A phenylalanine sits among glutamates on a helix of the target, a bacterial putative addiction module antidote protein. The binder is a nanobody, numbered sequentially along its chain. All structures and binding effects here are computed estimates that still need experimental confirmation.

Target: MTLKTKPYEFAQHVETEEDIREYLTAFLEEDGAQGFIDALGHLAKKKGMTEVARSAGVSRQNLYRTLTANGNPSFVTVNKVVKALGCELVIA

Starting nanobody: QVQLQESGGGLVQPGGSLRLSCAASGDISSFLRPGWYRQSPGKQRELVATIFRSGNTMHVYSVKGRFTISRENAKNAWYLQMNSLKPEDTGVYYCHARPSPNDRSWGQGTQVTVSS

Predicted complex (target, then binder):
């Protein structure tokens, strides 16, 4: 197993819902669930981990621990964070 | 079905530059994530760079600062400028896009070889 901690460079201007959706989708497609989690953590830190934790209704400590390289957040946590970033998960 | 055709590959010395072009058979303004993938010998195909509708881009970390993706909707094309090329960049480069969320289109590939 090859360790991947930051396979892709994030763009500097990810602020709109559309950009967030595109980034999360791209990482999911290319690196699977771990890529999605890595991207989610990056976006949460960029917006502000305290703000995201408050909006999502989860502890800041939980987000720092789970939304990092090799983290394993619960799906409930993932869904709450996605909503806090202004997006929704859907099955297409 | 949208068709994609790459051009601009070739043989180049380490430190050199190449510019890849992807020509699409139709309007690309609504395409999702036009981009470039590469496949090195013995490895799986990997995303190299993609450009979003907003203009924001995403590059694999190993090409940071060396490759730049761009798009030109008026010409139904997108490009990969590859600078400071290294032997490990050797591979077949494929252009890729999603003309709609449920569709993927791939080019046939162009060989890039970096060797002294």
């Amino acid at each position: 197993m090859t360790l991947k901690t930051k396979p892709y460079e994030f763009a500097q201007h990810v602020e709109t819902e559309e950009d967030i959706r595109e980034y999360l989708t791209a990482f999911l497609e290319e690196d699977g669930a771990q890529g999605f989690i890595d991207a989610l953590g990056h976006l949460a830190k960029k917006k502000g981990m305290t703000e995201v934790a408050r909006s999502a209704g989860v502890s800041r400590q939980n987000l720092y621990r789970t939304l990092t390289a090799n983290g394993n957040p619960s799906f409930v946590t993932v869904n709450k964070v996605v909503k806090a970033l202004g997006c929704e998960l859907v099955i297409a | 079905q949208v068709q994609l055709q790459e051009s601009g590959g070739g043989l180049v010395q380490p430190g050199g530059s190449l510019r890849l072009s992807c020509a699409a058979s139709g309007d690309i303004s609504s395409f999702l994530r036009p981009g470039w993938y590469r496949q090195s010998p013995g490895k799986q195909r990997e995303l190299v760079a993609t450009i979003f509708r907003s203009g924001n881009t995403m590059h694999v970390y190993s090409v940071k600062g060396r490759f730049t993706i761009s798009r030109e909707n008026a010409k139904n094309a997108w490009y990969l400028q590859m600078n400071s090329l290294k032997p490990e960049d050797t591979g077949v480069y494929y252009c890729h896009a999603r003309p709609s969320p449920n569709d993927r289109s791939w080019g046939q590939g162009t060989q890039v070889t970096v060797s002294s």

Substituted residues always belong to the binder. Each variant is built on, and compared with, the incumbent, the best design so far.

## Variant 1

Thr57→Lys + Met58→Ala + Pro101→Arg replaces a threonine grazing target Ala11, a methionine lying against target Tyr8, Ala26 and Phe27, and a proline without steady contacts. Against the target, this makes for a worse predicted binder, and the starting design stays. No reliable pose emerges. Lost methionine packing may contribute, but the substitutions cannot be separated.

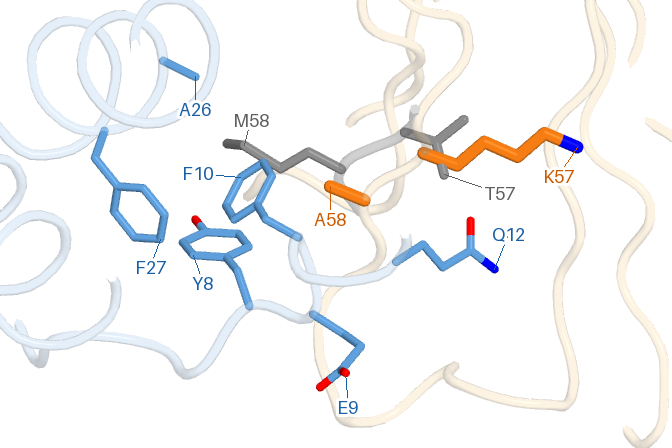
Met58→Ala and Thr57→Lys near target Tyr8, Ala26 and Phe27, with old side chains gray, new ones orange and target residues blue. The close-ups each come from a single predicted structure, whose polar contacts are dashed; only those that persist from model to model count as bonds in the text.

## Variant 2

In Arg33→Leu + Ser54→Leu + Arg98→Lys, Arg33 of CDR1 starts out touching target Ala26 and forming salt bridges with Glu22 and Glu29. Ser54 hydrogen-bonds to target Asp19, and Arg98 also pairs with Glu29. The predicted binding call is a loss. The pose is uncertain, plausibly because leucines cannot satisfy these carboxylates.

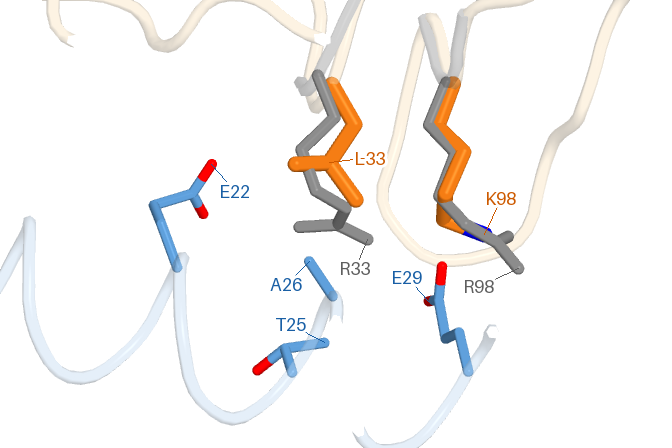
Arg33→Leu and Arg98→Lys laid onto the earlier pose, near target Glu22 and Glu29.

## Variant 3

His59→Leu changes a CDR2 residue whose backbone hydrogen-bonds to that of target Glu9. It appears to improve modelled binding and becomes the incumbent. The backbone bond persists, and binder Leu47 adds one to target Tyr8. No leucine side-chain contact explains the gain.

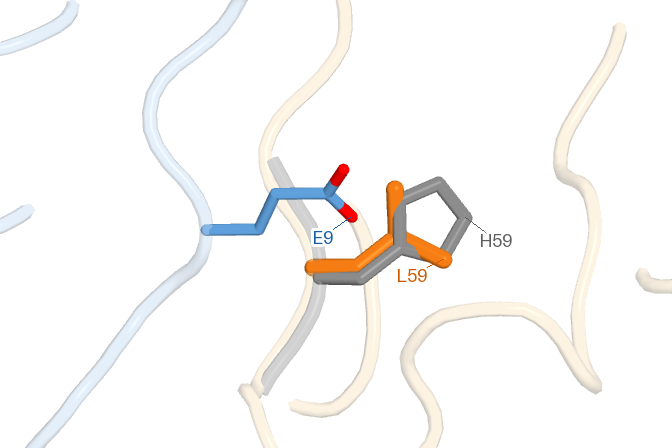
His59→Leu beside target Glu9.

## Variant 4

Asn56→Asp + Leu59→His + Asp103→Glu alters an asparagine hydrogen-bonded to target Asp19 and the His13 backbone, reverts position 59, and lengthens a side chain without steady contacts. The result is a worse predicted binder, so it is dropped. Asp56 bonds to the backbone of target Gln12 through Val14, but the pose shifts. Binder Arg33 loses its Glu22 salt bridge and Leu47 leaves Tyr8, which may outweigh the new bonds.

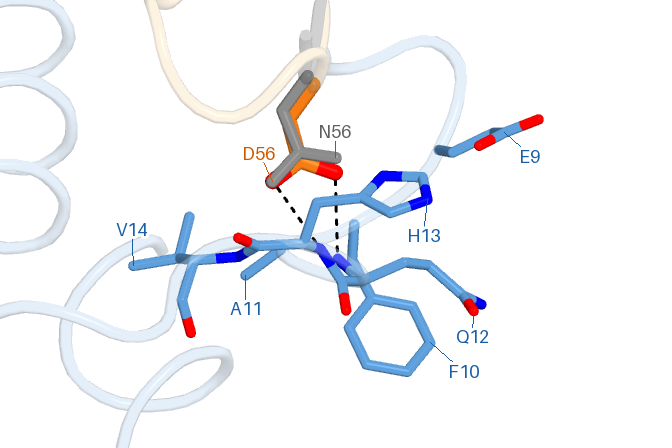
Asn56→Asp near target Gln12, His13 and Val14, with the old binder laid onto the new pose.

## Variant 5

Arg33→Ala + Phe52→Trp + Thr57→Ala replaces the arginine bridging target Glu22 and Glu29, a CDR2 ring resting on Glu22 and Tyr23, and the threonine near Ala11. The computed call is a large loss, with no dependable pose. The missing charge and the bulkier ring are both plausible causes.

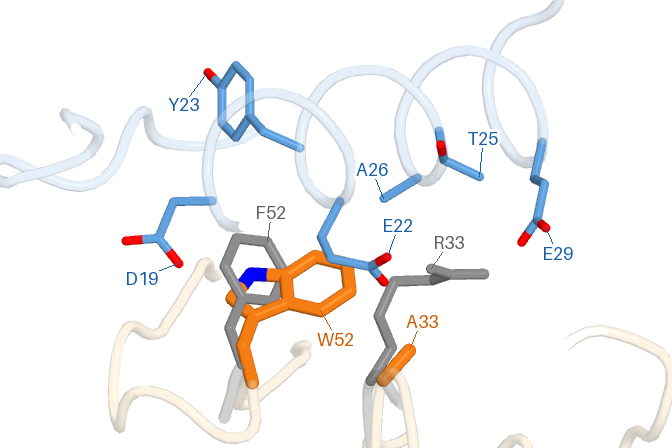
Phe52→Trp and Arg33→Ala laid onto the earlier pose, near target Glu22, Tyr23 and Glu29.

## Variant 6

Arg33→Lys keeps the positive charge facing target Glu22 and Glu29. It appears to impair predicted binding severely, and no convincing pose forms. Charge alone therefore seems insufficient: arginine's longer reach and broad guanidinium group probably suit these carboxylates better than lysine's single amine.

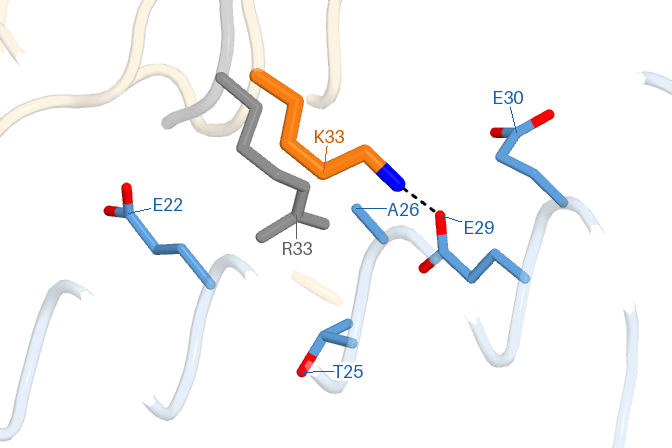
Arg33→Lys near target Glu22, Ala26 and Glu29.

## Variant 7

Arg33→Pro + Ser54→Asp + Asn56→Asp changes the same arginine and both CDR2 residues that hydrogen-bond to target Asp19. This makes for a worse binder in the prediction and is set aside. The nanobody docks differently, with Pro33 against target Glu15 and both aspartates paired with Lys46. A more negative binder may fit the original acidic surface poorly.

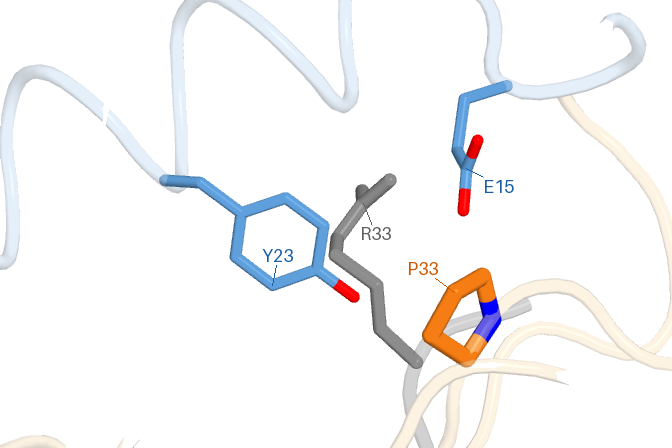
Arg33→Pro near target Glu15 and Tyr23, with the old binder laid onto the new pose.

## Variant 8

Asn56→Asp + Thr57→Lys + Pro101→Arg replaces the asparagine bound to target His13 and Asp19, the threonine skimming Ala11, and the unengaged CDR3 proline. The predicted call is a gain, and this becomes the incumbent.

In a shifted pose, Asp56 bonds to the backbone of target Gln12 through Val14, where amide groups can complement a carboxylate. Lys57 lies against target Tyr8 and pairs with its backbone, while Arg101 approaches the like-charged Arg21. Binder Leu32 now meets Glu18 and Glu22, and Arg53 gains a salt bridge with Asp19. Each substitution has also appeared in a losing variant, so the credit belongs to the combination.

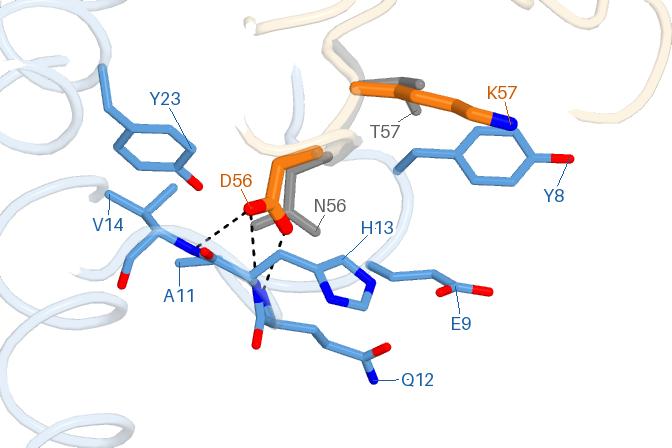
Asn56→Asp and Thr57→Lys near target Tyr8, Gln12, His13 and Val14, with the old binder laid onto the new pose.

## Variant 9

Arg33→Tyr puts an aromatic ring where arginine touches target Ala26 and pairs with Glu22 and Glu29. It appears to weaken modelled binding greatly, leaving the pose unresolved. A neutral hydroxyl presumably cannot stand in for the salt bridges.

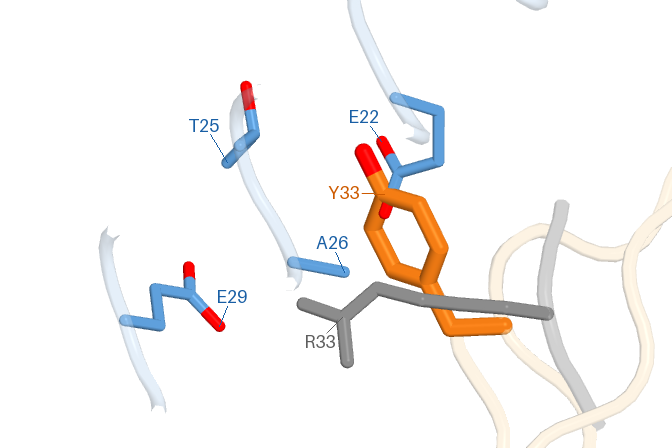
Arg33→Tyr laid onto the earlier pose, near target Glu22 and Glu29.

## Variant 10

Met58→Ala shortens a side chain that now contacts target Thr5, Ala26, Phe27 and Glu30. On its own, it makes for a worse predicted binder and is not kept. Alanine only brushes Phe27 and target Lys6 through Tyr8, and binder Arg33 loses its Glu22 salt bridge. The methionine probably helps seat this pose.

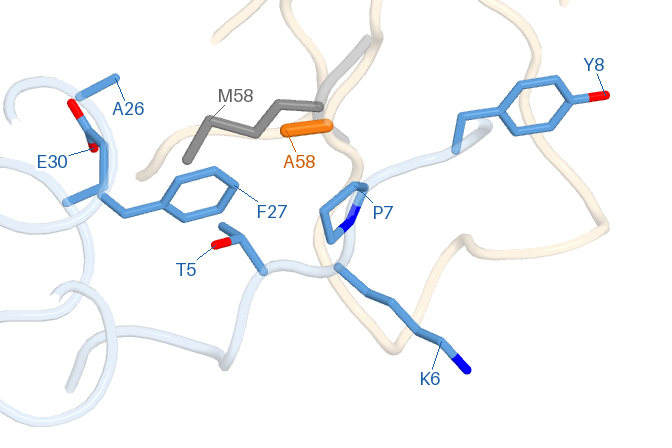
Met58→Ala near target Thr5, Ala26, Phe27 and Glu30.

## Variant 11

In Arg53→Gln + Leu59→Phe + Arg104→Ser, Arg53 initially pairs with target Glu18 and Asp19, and Arg104 with Glu29. Leu59 touches target Tyr8 and bonds to the Lys6 backbone. The computed call is a large loss, without a credible pose. Removing two positive charges from an acidic interface is a likely cause, though the new ring may also matter.

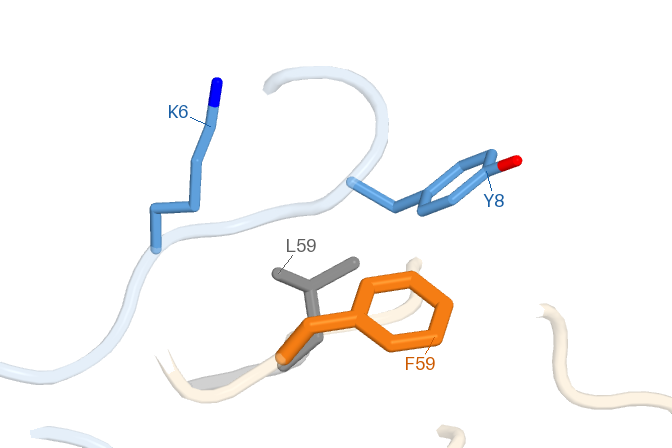
Leu59→Phe laid onto the earlier pose, near target Lys6 and Tyr8.

## Variant 12

Leu32→Tyr + Phe52→Leu + Asp56→Thr changes the leucine on target Glu18 and Glu22, the ring on Glu22, Tyr23 and Ala26, and the aspartate holding the Gln12 to Val14 backbone. It appears to impair predicted binding heavily. No pose is well supported, perhaps because helix packing and loop hydrogen bonds are disturbed together.

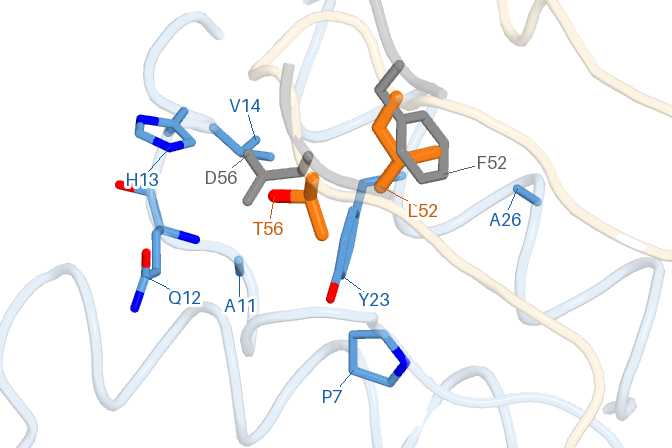
Asp56→Thr and Phe52→Leu laid onto the earlier pose, near target His13, Tyr23 and Ala26.

## Variant 13

Pro34→Lys + Met58→Ala + Leu59→His replaces a CDR1 proline without steady contacts, the methionine spanning target Thr5, Ala26, Phe27 and Glu30, and the leucine at Lys6 and Tyr8. Against the target, this makes for a better predicted binder, the new incumbent.

The pose shifts again. Ala58 rests on Phe27, while Lys34 and His59 make no lasting contact. Binder Asp56 pairs with target Lys46 despite approaching Glu15, and Arg33 keeps Glu22 but releases Glu29. Since Met58→Ala loses alone, its partners presumably enable this arrangement, though the contacts do not show how.

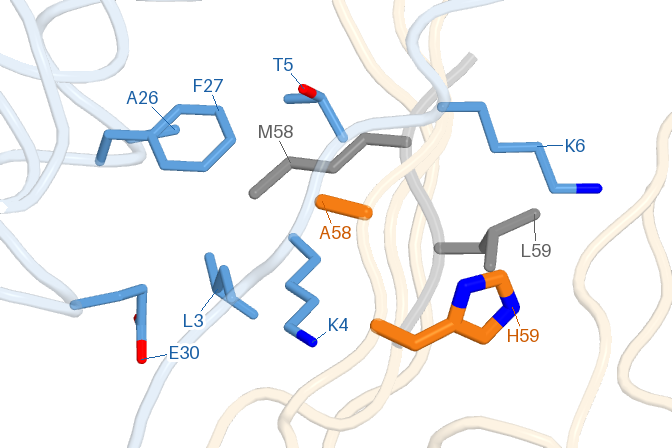
Met58→Ala and Leu59→His near target Thr5, Lys6 and Phe27.

## Variant 14

Arg33→Phe + Ser54→Ala + Lys57→Ser alters the arginine on target Glu22 and Ala26, a serine against Glu15, and a lysine now without steady contacts. The predicted call is a large loss, and the pose is undetermined. Losing the Glu22 salt bridge would fit the earlier results at position 33, though it is not isolated here.

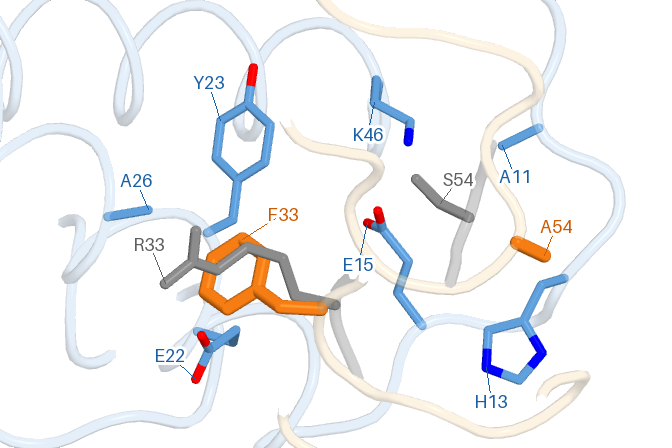
Arg33→Phe and Ser54→Ala laid onto the earlier pose, near target Glu15, Glu22 and Ala26.

## Variant 15

Asp56→Asn + Lys57→Thr + Ala58→Phe changes the aspartate bonded to target His42 and Lys46, the free lysine, and the alanine on Phe27. It appears to reduce computed binding sharply. In a different pose, Asn56 returns to target His13 and Asp19, and Phe58 meets Tyr23 and Phe27. The aromatic packing apparently cannot make up for the abandoned arrangement and its Lys46 salt bridge.

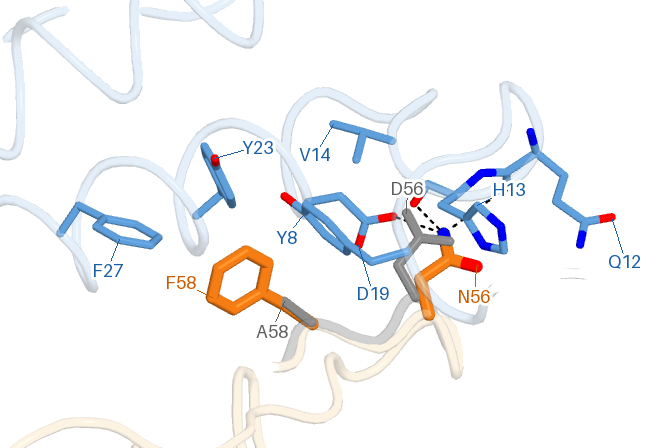
Asp56→Asn and Ala58→Phe near target His13, Asp19, Tyr23 and Phe27, with the old binder laid onto the new pose.

## Variant 16

Leu32→Ile + Ser54→Val + Gly55→Ala replaces the leucine on target Glu18 and Glu22, the serine at Glu15, and a CDR2 glycine without steady contacts. This makes for a far worse predicted binder, with no trustworthy pose. Branching near the backbone and the loss of a flexible glycine may distort the loops.

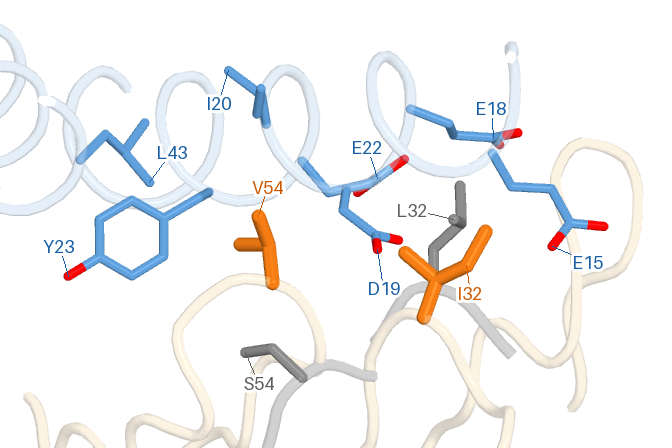
Ser54→Val and Leu32→Ile near target Glu15, Glu18 and Glu22.

## What the target wants

Variant 13 is the best design overall, carrying Pro34→Lys + Asn56→Asp + Thr57→Lys + Met58→Ala + Pro101→Arg. It is predicted to bind far better than the start, with moderate confidence in its interface.

Final nanobody: QVQLQESGGGLVQPGGSLRLSCAASGDISSFLRKGWYRQSPGKQRELVATIFRSGDKAHVYSVKGRFTISRENAKNAWYLQMNSLKPEDTGVYYCHARPSRNDRSWGQGTQVTVSS

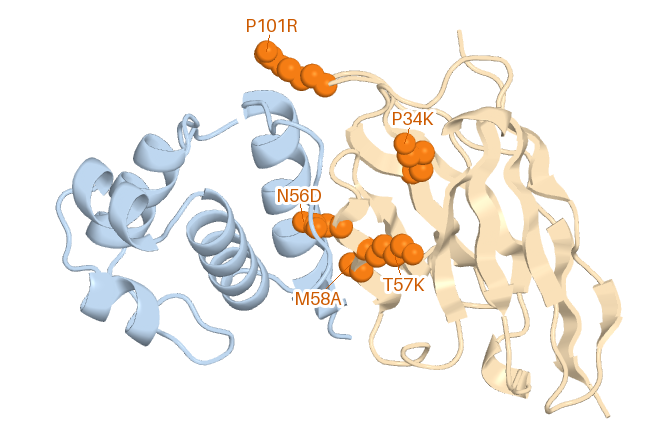
The final complex, with the target pale blue, the binder pale orange and side chains that differ from the start as orange spheres.

The predictions favor arginines facing the target's acidic helix: binder Arg33 and Arg98 at Glu22, and Arg53 at Asp19. The evidence is clearest at position 33, where every variant lacking arginine loses, including lysine and tyrosine tested alone.

They also favor nonpolar packing along that helix, with binder Leu32 on Glu18 and Glu22, and Phe52 across Glu22, Tyr23, Ala26 and Phe27. Binder Asp56 suits target His42 and Lys46, and a small Ala58 fits against Phe27, but both depend on the accompanying substitutions and pose.

The changes to avoid, on these predictions, are replacing Arg33 and trimming Met58 alone. Removing other interface arginines, resizing Phe52 and adding bulk at Ser54 and Gly55 also look unfavorable, though these were tested only in combinations.